Minibinder substitutions against an LTXXQ motif family protein

The surface the binder covers is almost entirely helical, with hydrophobic side chains set among many arginines, lysines and amides. It belongs to an LTXXQ motif family protein from Thermoflavifilum, and the sequence shown may be a single domain of it. The binder is a helical miniprotein of 91 residues.

Target sequence: MRRSYLCLFFLVLAATQVNFTRLKAQNNARALQRIEALKIAYISQRLNLTPEEAEKFWPIYNQYEQEMNAARQQHRQQQLNAQHLASATDAQVNEALNDELAYEQQLVDIRKKYRQQFERVLPPRKVALLFVAEREFTNQLINQLKERQQRRRLQQKP

Starting binder: EEEEFSEEEEEALDKISDHIIDYVYNKLKGSAFDYSAIELAKFVINNLDKIVKYYNLEEEVEILEEDFEDEEELLLAILLAFLFRFRRRFR

A model of the two together, with the target as the first chain:
């Protein structure tokens, strides 16, 4: 009978651990989804996208991001590190350096390709604003969060 | 009485983000620049408990917890502070 109580005790502990892990994973997923949604909202607002422009723009932007991410992921699997350099010949090092430059050219080529596609559905001024918005969005979201916290604190004081 | 902007919150976020940046750089090194913002955020959030413990950031987290309504908002603030500072530090 003591063995049955120990098994029940461990089963209860395991169940509570699974519930806490699941709640934490949900909060993590929600935070990540909110970063993505806030980026989309920021770009739409910053570029002042009309409904017609947004309908045509977002599929192109999603393809652009997908290609950029795929290139980055491939490069991470092949990237030089100190351990590989220590055991590499000069010829292998030179080949790896050429591969690094080819990767940088690949990213430029993707950006040039999608600049042309963006220009088909947006005026050039809004295409330029897209690249500005991508640099600025995390800073702007942090500022918006700080402002919400400040407003919340002011509302909580008498 | 006038509501004051919280210096404690900014200092806590700055300290946490600086240590997160250090952790990311030590773990991913040069490959960190090949991650998208979402991929970096996922890496950080999966390691946040380790980072807090390793750098003794419990007091800073407690400071932030007092002013956020839930864990989701706190995680969002930490992730955004990290993403902003990481990109500026290594642009």
């Amino acid at each position: 009978m003591r063995r049955s109580y120990l098994c029940l005790f461990f089963l209860v502990l395991a169940a509570t651990q699974v519930n806490f892990t699941r709640l934490k994973a949900q909060n993590n997923a929600r935070a990540l989804q909110r970063i993505e949604a806030l980026k989309i909202a920021y770009i739409s607002q910053r570029l002042n996208l009309t409904p017609e422009e947004a309908e045509k723009f977002w599929p192109i932007y999603n393809q652009y991001e997908q290609e950029m991410n795929a290139a980055r992921q491939q490069h991470r699997q092949q990237q030089l590190n100190a351990q590989h350099l220590a055991s590499a010949t000069d010829a292998q090092v030179n080949e790896a350096l050429n591969d690094e430059l080819a990767y940088e050219q690949q990213l430029v080529d993707i950006r040039k390709k999608y600049r042309q596609q963006f220009e088909r559905v947006l005026p050039p001024r809004k295409v330029a604003l897209l690249f500005v918005a991508e640099r600025e969005f995390t800073n702007q979201l942090i500022n918006q969060l700080k402002e919400r916290q400040q407003r919340r604190r002011l509302q909580q004081k008498p | 009485e006038e509501e004051e902007f919280s210096e404690e919150e900014e200092e806590a976020l700055d300290k946490i983000s600086d240590h997160i940046i250090d952790y990311v750089y030590n773990k991913l090194k040069g490959s960190a620049f090949d991650y998208s913002a979402i991929e970096l955020a996922k890496f950080v959030i999966n390691n946040l408990d380790k980072i807090v413990k390793y750098y003794n950031l419990e007091e800073e987290v407690e400071i932030l917890e007092e002013d956020f309504e839930d864990e989701e908002e706190l995680l969002l603030a930490i992730l955004l502070a990290f993403l902003f500072r990481f990109r500026r530090r290594f642009r």

All structures and effects here are computed, and none has been confirmed by experiment. Each candidate is built from and compared with the parent, the best design up to that point. Substitutions are always in the binder.

Adding Glu39→Asp in the third helix and Glu73→Gln in the fifth should weaken binding. In the parent, Glu39 forms a salt bridge with the target's Arg76, and Glu73 with its Arg34 and Arg148. The candidate cannot be placed reliably, so its contacts are unknown. Shortening one acid and neutralizing the other could each disturb that pairing.

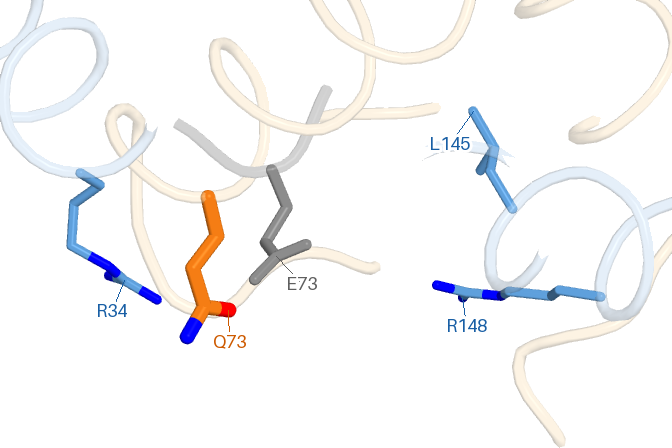
Glu73→Gln near target Arg34, Leu145 and Arg148, with the old side chain gray, the new one orange and target residues blue. Throughout, dashed lines are the polar contacts of just the one model drawn; a bond that most other predictions lack is treated as absent in the text.

With Glu4→Gly in the N-terminal loop, the binder is likely tighter than the parent. Glu4 only grazes the target's Arg153, whereas Gly4 hydrogen-bonds through its backbone to that arginine and to the backbone of target Gln150. Shedding the glutamate may let the loop settle against the target, although binder Ala77 loses contact with target Leu145. This becomes the parent.

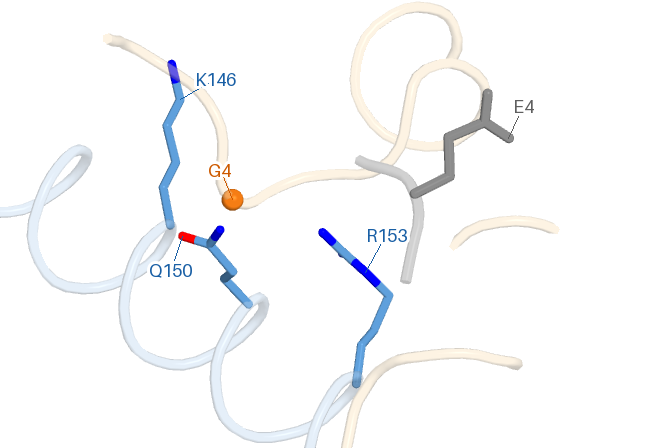
Glu4→Gly near target Lys146, Gln150 and Arg153, with the old binder overlaid on the new pose.

Under Gly30→Ile in the second helix, engagement with the target likely remains steady. Neither residue holds a consistent contact. Binder Phe33 newly reaches target Tyr103 and Glu104, with no evident net benefit, and the parent stays.

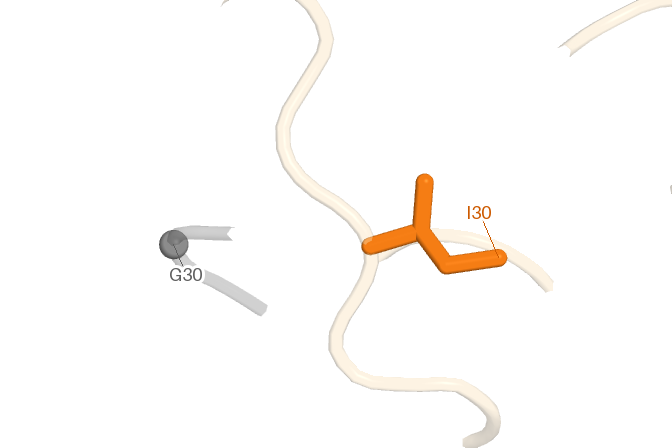
Gly30→Ile, with the old binder overlaid on the new pose and no target residue near enough to draw.

Ile45→Leu in the third helix is predicted to be affinity-neutral. Both isomers rest against the target's Asn28 and Leu32, suggesting that the exact branching matters little here. The substitution is not kept.

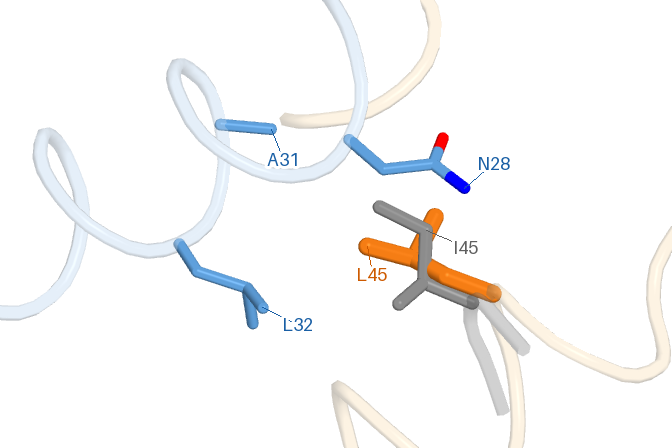
Ile45→Leu near target Asn28, Ala31 and Leu32.

Applied to the parent, Phe5→Tyr in the N-terminal loop is expected to disfavor binding. Phe5 lies across the target's Ile142, Leu145, Lys146 and Gln149, while Tyr5 leaves that patch and merely brushes target Arg153. The added hydroxyl may be costly to bury among the nonpolar parts of those side chains, and Phe5 stays.

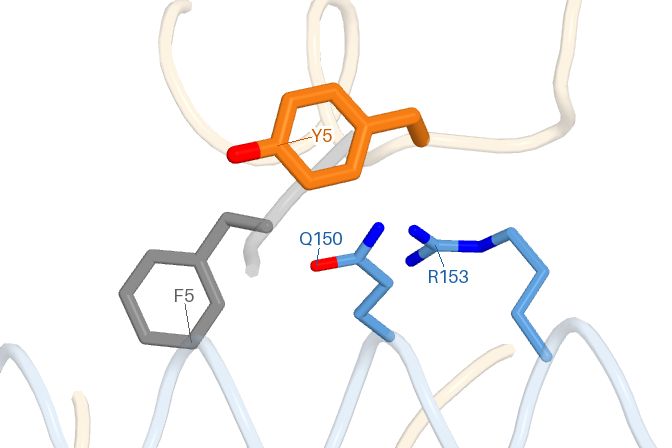
Phe5→Tyr near target Gln150 and Arg153, with the old binder overlaid on the new pose.

With Phe5→Thr and, in the first helix, Glu10→Trp, modelled engagement wanes. Thr5 finds no lasting contact, and Trp10 leans on the target's Lys146 where Glu10 forms a salt bridge. Gly4 also loses its bond to target Arg153, though Ser6 gains one. Either the missing ring or the missing charge could be responsible, and both substitutions are dropped.

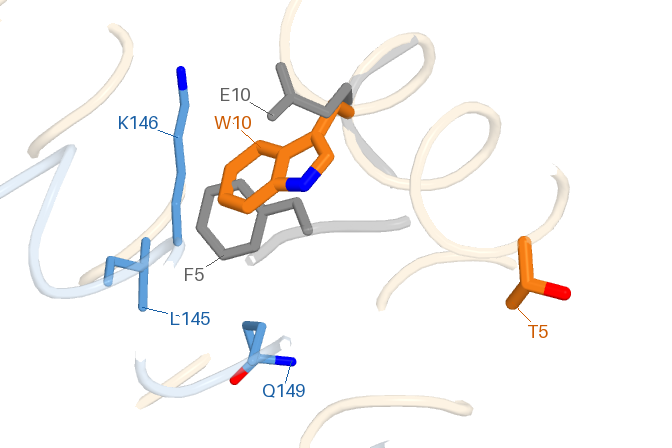
Phe5→Thr and Glu10→Trp near target Leu145, Lys146 and Gln149, with the old binder overlaid on the new pose.

Adding Phe84→Leu in the fifth helix should make no real difference to binding. Leucine sits against the target's Asn139 as phenylalanine does, so the aromatic ring appears dispensable. The parent is unchanged.

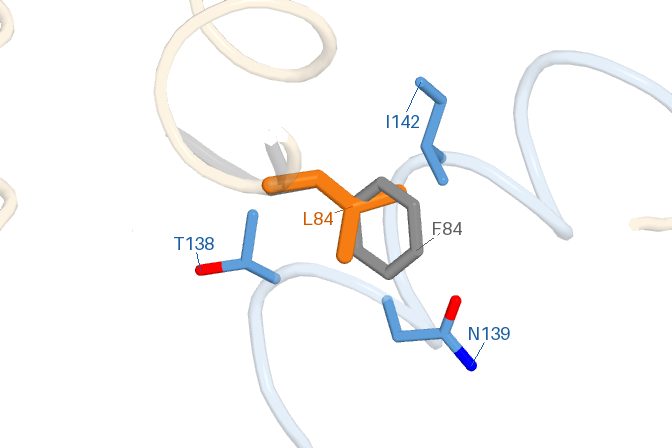
Phe84→Leu near target Thr138, Asn139 and Ile142.

With Phe5→Glu, the binder is likely far looser than the parent. Glu5 keeps none of the ring's packing, and the binder's Gly4, Glu10 and Asp67 lose their bonds to target Arg153, Lys146 and Gln149, respectively. New contacts elsewhere do not compensate. Even among basic target residues, this position seems to need a hydrophobic anchor, and the candidate is discarded.

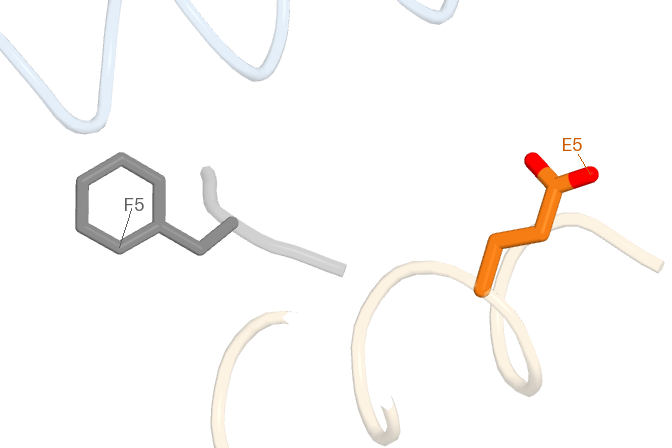
Phe5→Glu, with the old binder overlaid on the new pose and no target residue near enough to draw.

Under Tyr35→Trp, in the loop after the second helix, and Glu71→Lys, in the fifth helix, engagement likely fades. Trp35 still lies against the target's Arg76, but Lys71 touches target Asn27 without the hydrogen bond that Glu71 makes. Binder Asp34 also stops packing against target Arg76, and Asp67 loses its backbone bond to target Arg152. Added positive charge may suit this basic surface poorly, but the substitutions cannot be judged separately and neither is kept.

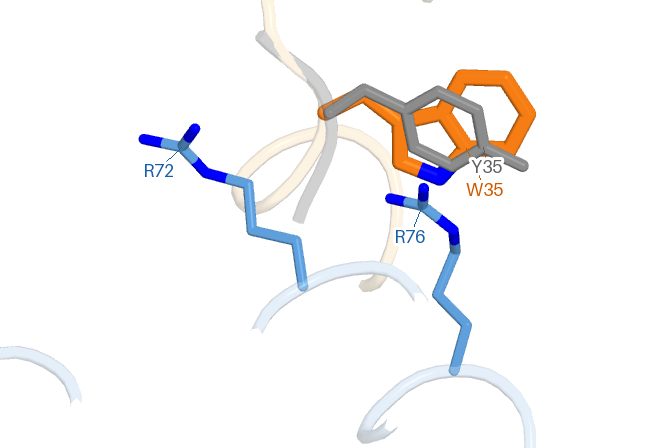
Tyr35→Trp near target Arg72 and Arg76.

Leu76→Tyr in the fifth helix is predicted to reduce affinity. Tyrosine retains leucine's contacts with target Arg34 and Ile35 and also reaches target Leu38, so the contacts alone do not explain the loss. A large ring with a polar tip may fit awkwardly here, and the parent stands.

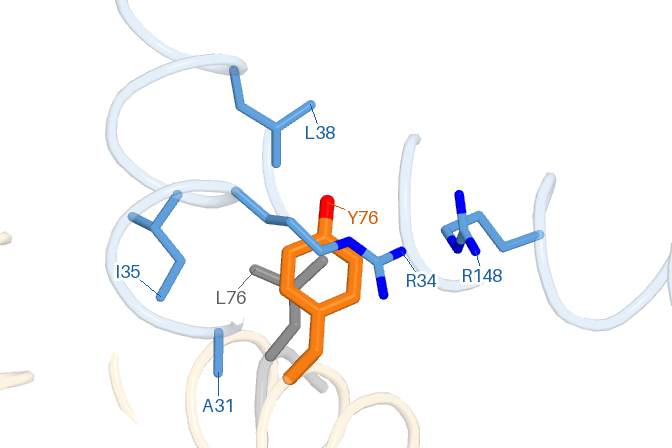
Leu76→Tyr near target Ala31, Arg34, Ile35, Leu38 and Arg148.

Applied together in the fifth helix, Glu72→Arg and Glu73→Trp are expected to disfavor binding strongly. Both parent glutamates pair with the target's Arg34, and Glu73 also with its Arg148. No dependable model of the new complex emerges. Replacing these acids with a positive charge and a bulky ring plausibly destroys the charge match, and the pair is rejected.

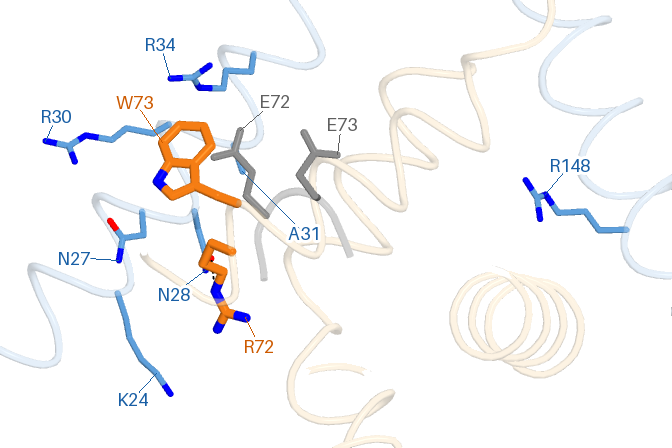
Glu72→Arg and Glu73→Trp near target residues including Arg30, Arg34 and Arg148.

With Phe84→Gln, modelled engagement intensifies. Gln84 hydrogen-bonds to the target's Asn139, which phenylalanine and leucine only touch. Amides can both donate and accept hydrogen bonds, so polar matching probably explains why glutamine helps where leucine does not. The candidate becomes the parent.

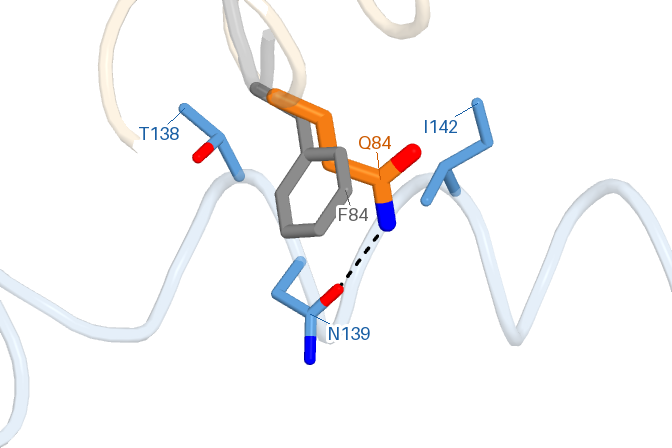
Phe84→Gln near target Thr138, Asn139 and Ile142.

Adding Ile38→Met in the third helix and Leu76→Val in the fifth should tighten binding. Met38 keeps contact with the target's Ile35 and trades its Glu36 for its Leu32. Val76 adds target Ala31 to the existing contacts with Arg34 and Ile35, and binder Leu80 now reaches target Ile35 too. A flexible methionine and a compact valine may let the helices fit more closely, though neither can be credited alone. Both carry forward.

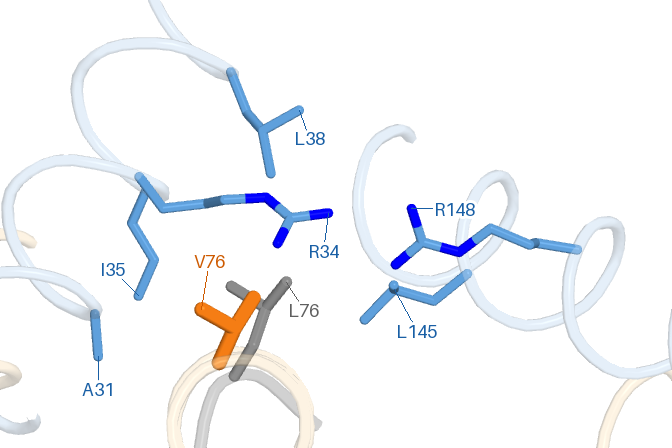
Leu76→Val near target Ala31, Arg34, Ile35, Leu38, Leu145 and Arg148.

With Gly4→Gln, the binder is likely on par with the parent. The backbone bond to target Arg153 survives and the one to Gln150 goes, while binder Glu3 and Ser6 pick up contacts. Glycine's flexibility therefore seems inessential, but Gly4 remains.

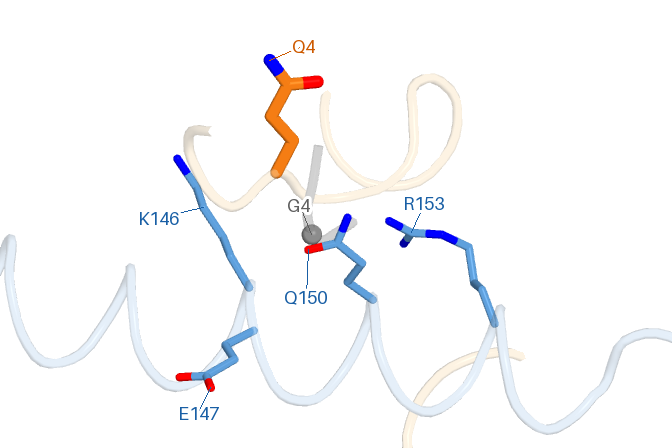
Gly4→Gln near target Lys146, Glu147, Gln150 and Arg153.

Under Glu3→Ser in the N-terminal loop and Ala41→Met in the third helix, engagement likely holds steady. Position 3 only skims the target either way. Met41 reaches the target's Ile35, whereas alanine scarcely meets its Leu32, but the extra packing brings no net gain and neither substitution is adopted.

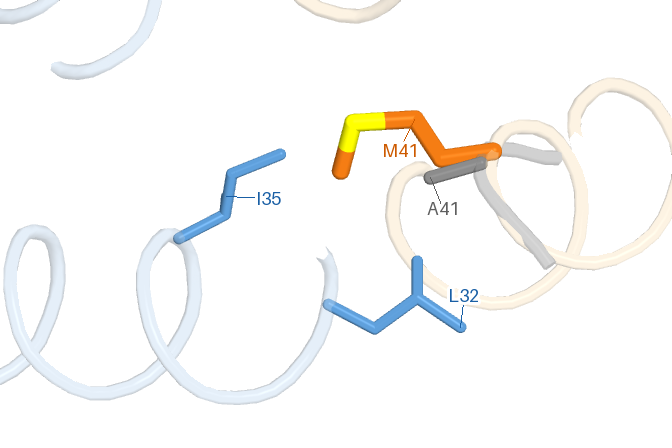
Ala41→Met near target Leu32 and Ile35.

Gly30→Ile combined with Ala41→Met is predicted to enhance affinity. Ile30 now rests on the target's Gln79, which glycine hardly reaches, and Met41 again meets target Ile35. The binder's Glu2 and Glu3 gain contacts, while Phe5, Ala37 and Met38 give up some packing. Each substitution has appeared in a neutral candidate, so the benefit may depend on their combination or on the surrounding sequence. This becomes the parent.

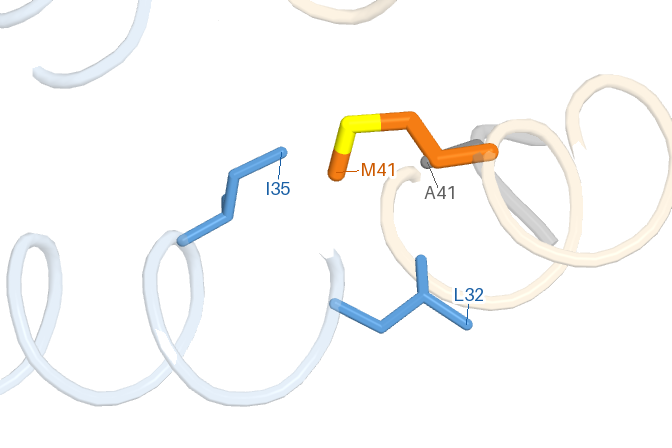
Ala41→Met beside target Leu32 and Ile35.

Applied to the parent, Glu9→Ala in the first helix and Leu80→Ala in the fifth are expected to disfavor binding. Ala9 loses the glutamate's hydrogen bond to target Gln149 and salt bridge to target Arg153. Ala80 still touches target Leu141 and Ile142 but falls short of Ile35. Either truncation could account for the decline, and neither is retained.

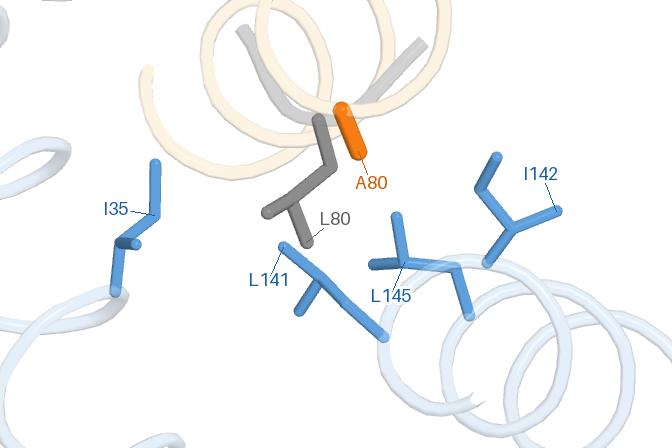
Leu80→Ala near target Ile35, Leu141, Ile142 and Leu145.

The best design overall carries Glu4→Gly, Gly30→Ile, Ile38→Met, Ala41→Met, Leu76→Val and Phe84→Gln. It is predicted to bind far better than the starting binder, and its interface is modelled with confidence.

Final binder: EEEGFSEEEEEALDKISDHIIDYVYNKLKISAFDYSAMELMKFVINNLDKIVKYYNLEEEVEILEEDFEDEEELLVAILLAFLQRFRRRFR

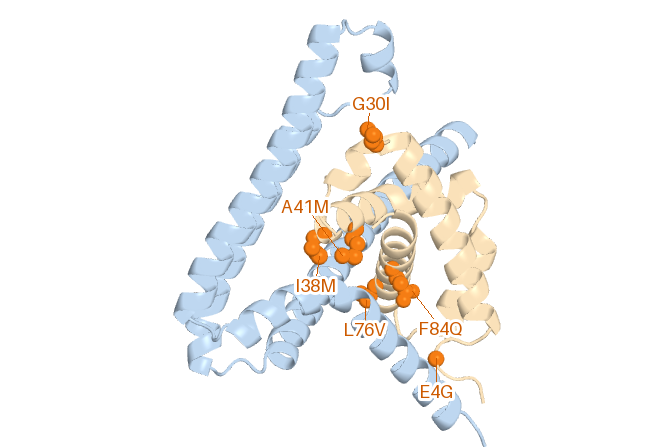
The whole final complex, with the target pale blue, the binder pale orange and side chains that differ from the start as orange spheres.

For this target, the predictions favor nonpolar packing supported by acidic side chains. The clearest requirement is phenylalanine at binder position 5, against target Leu145, Lys146 and Gln149. The patch around target Leu32 and Ile35 suits aliphatic residues: methionine at binder positions 38 and 41, isoleucine or leucine at 45, valine at 76 and leucine at 80. Binder position 84 prefers an amide facing target Asn139, position 4 contributes through its backbone, and isoleucine at 30 is favored alongside Met41.

The predictions also favor keeping the binder's glutamates at 9, 10, 39, 71, 72 and 73, most of which face arginine or lysine, although each is tested only within a pair of substitutions. They argue against polar or charged replacements for Phe5, even tyrosine, against tyrosine at binder position 76, and against trading those glutamates for basic or bulky residues.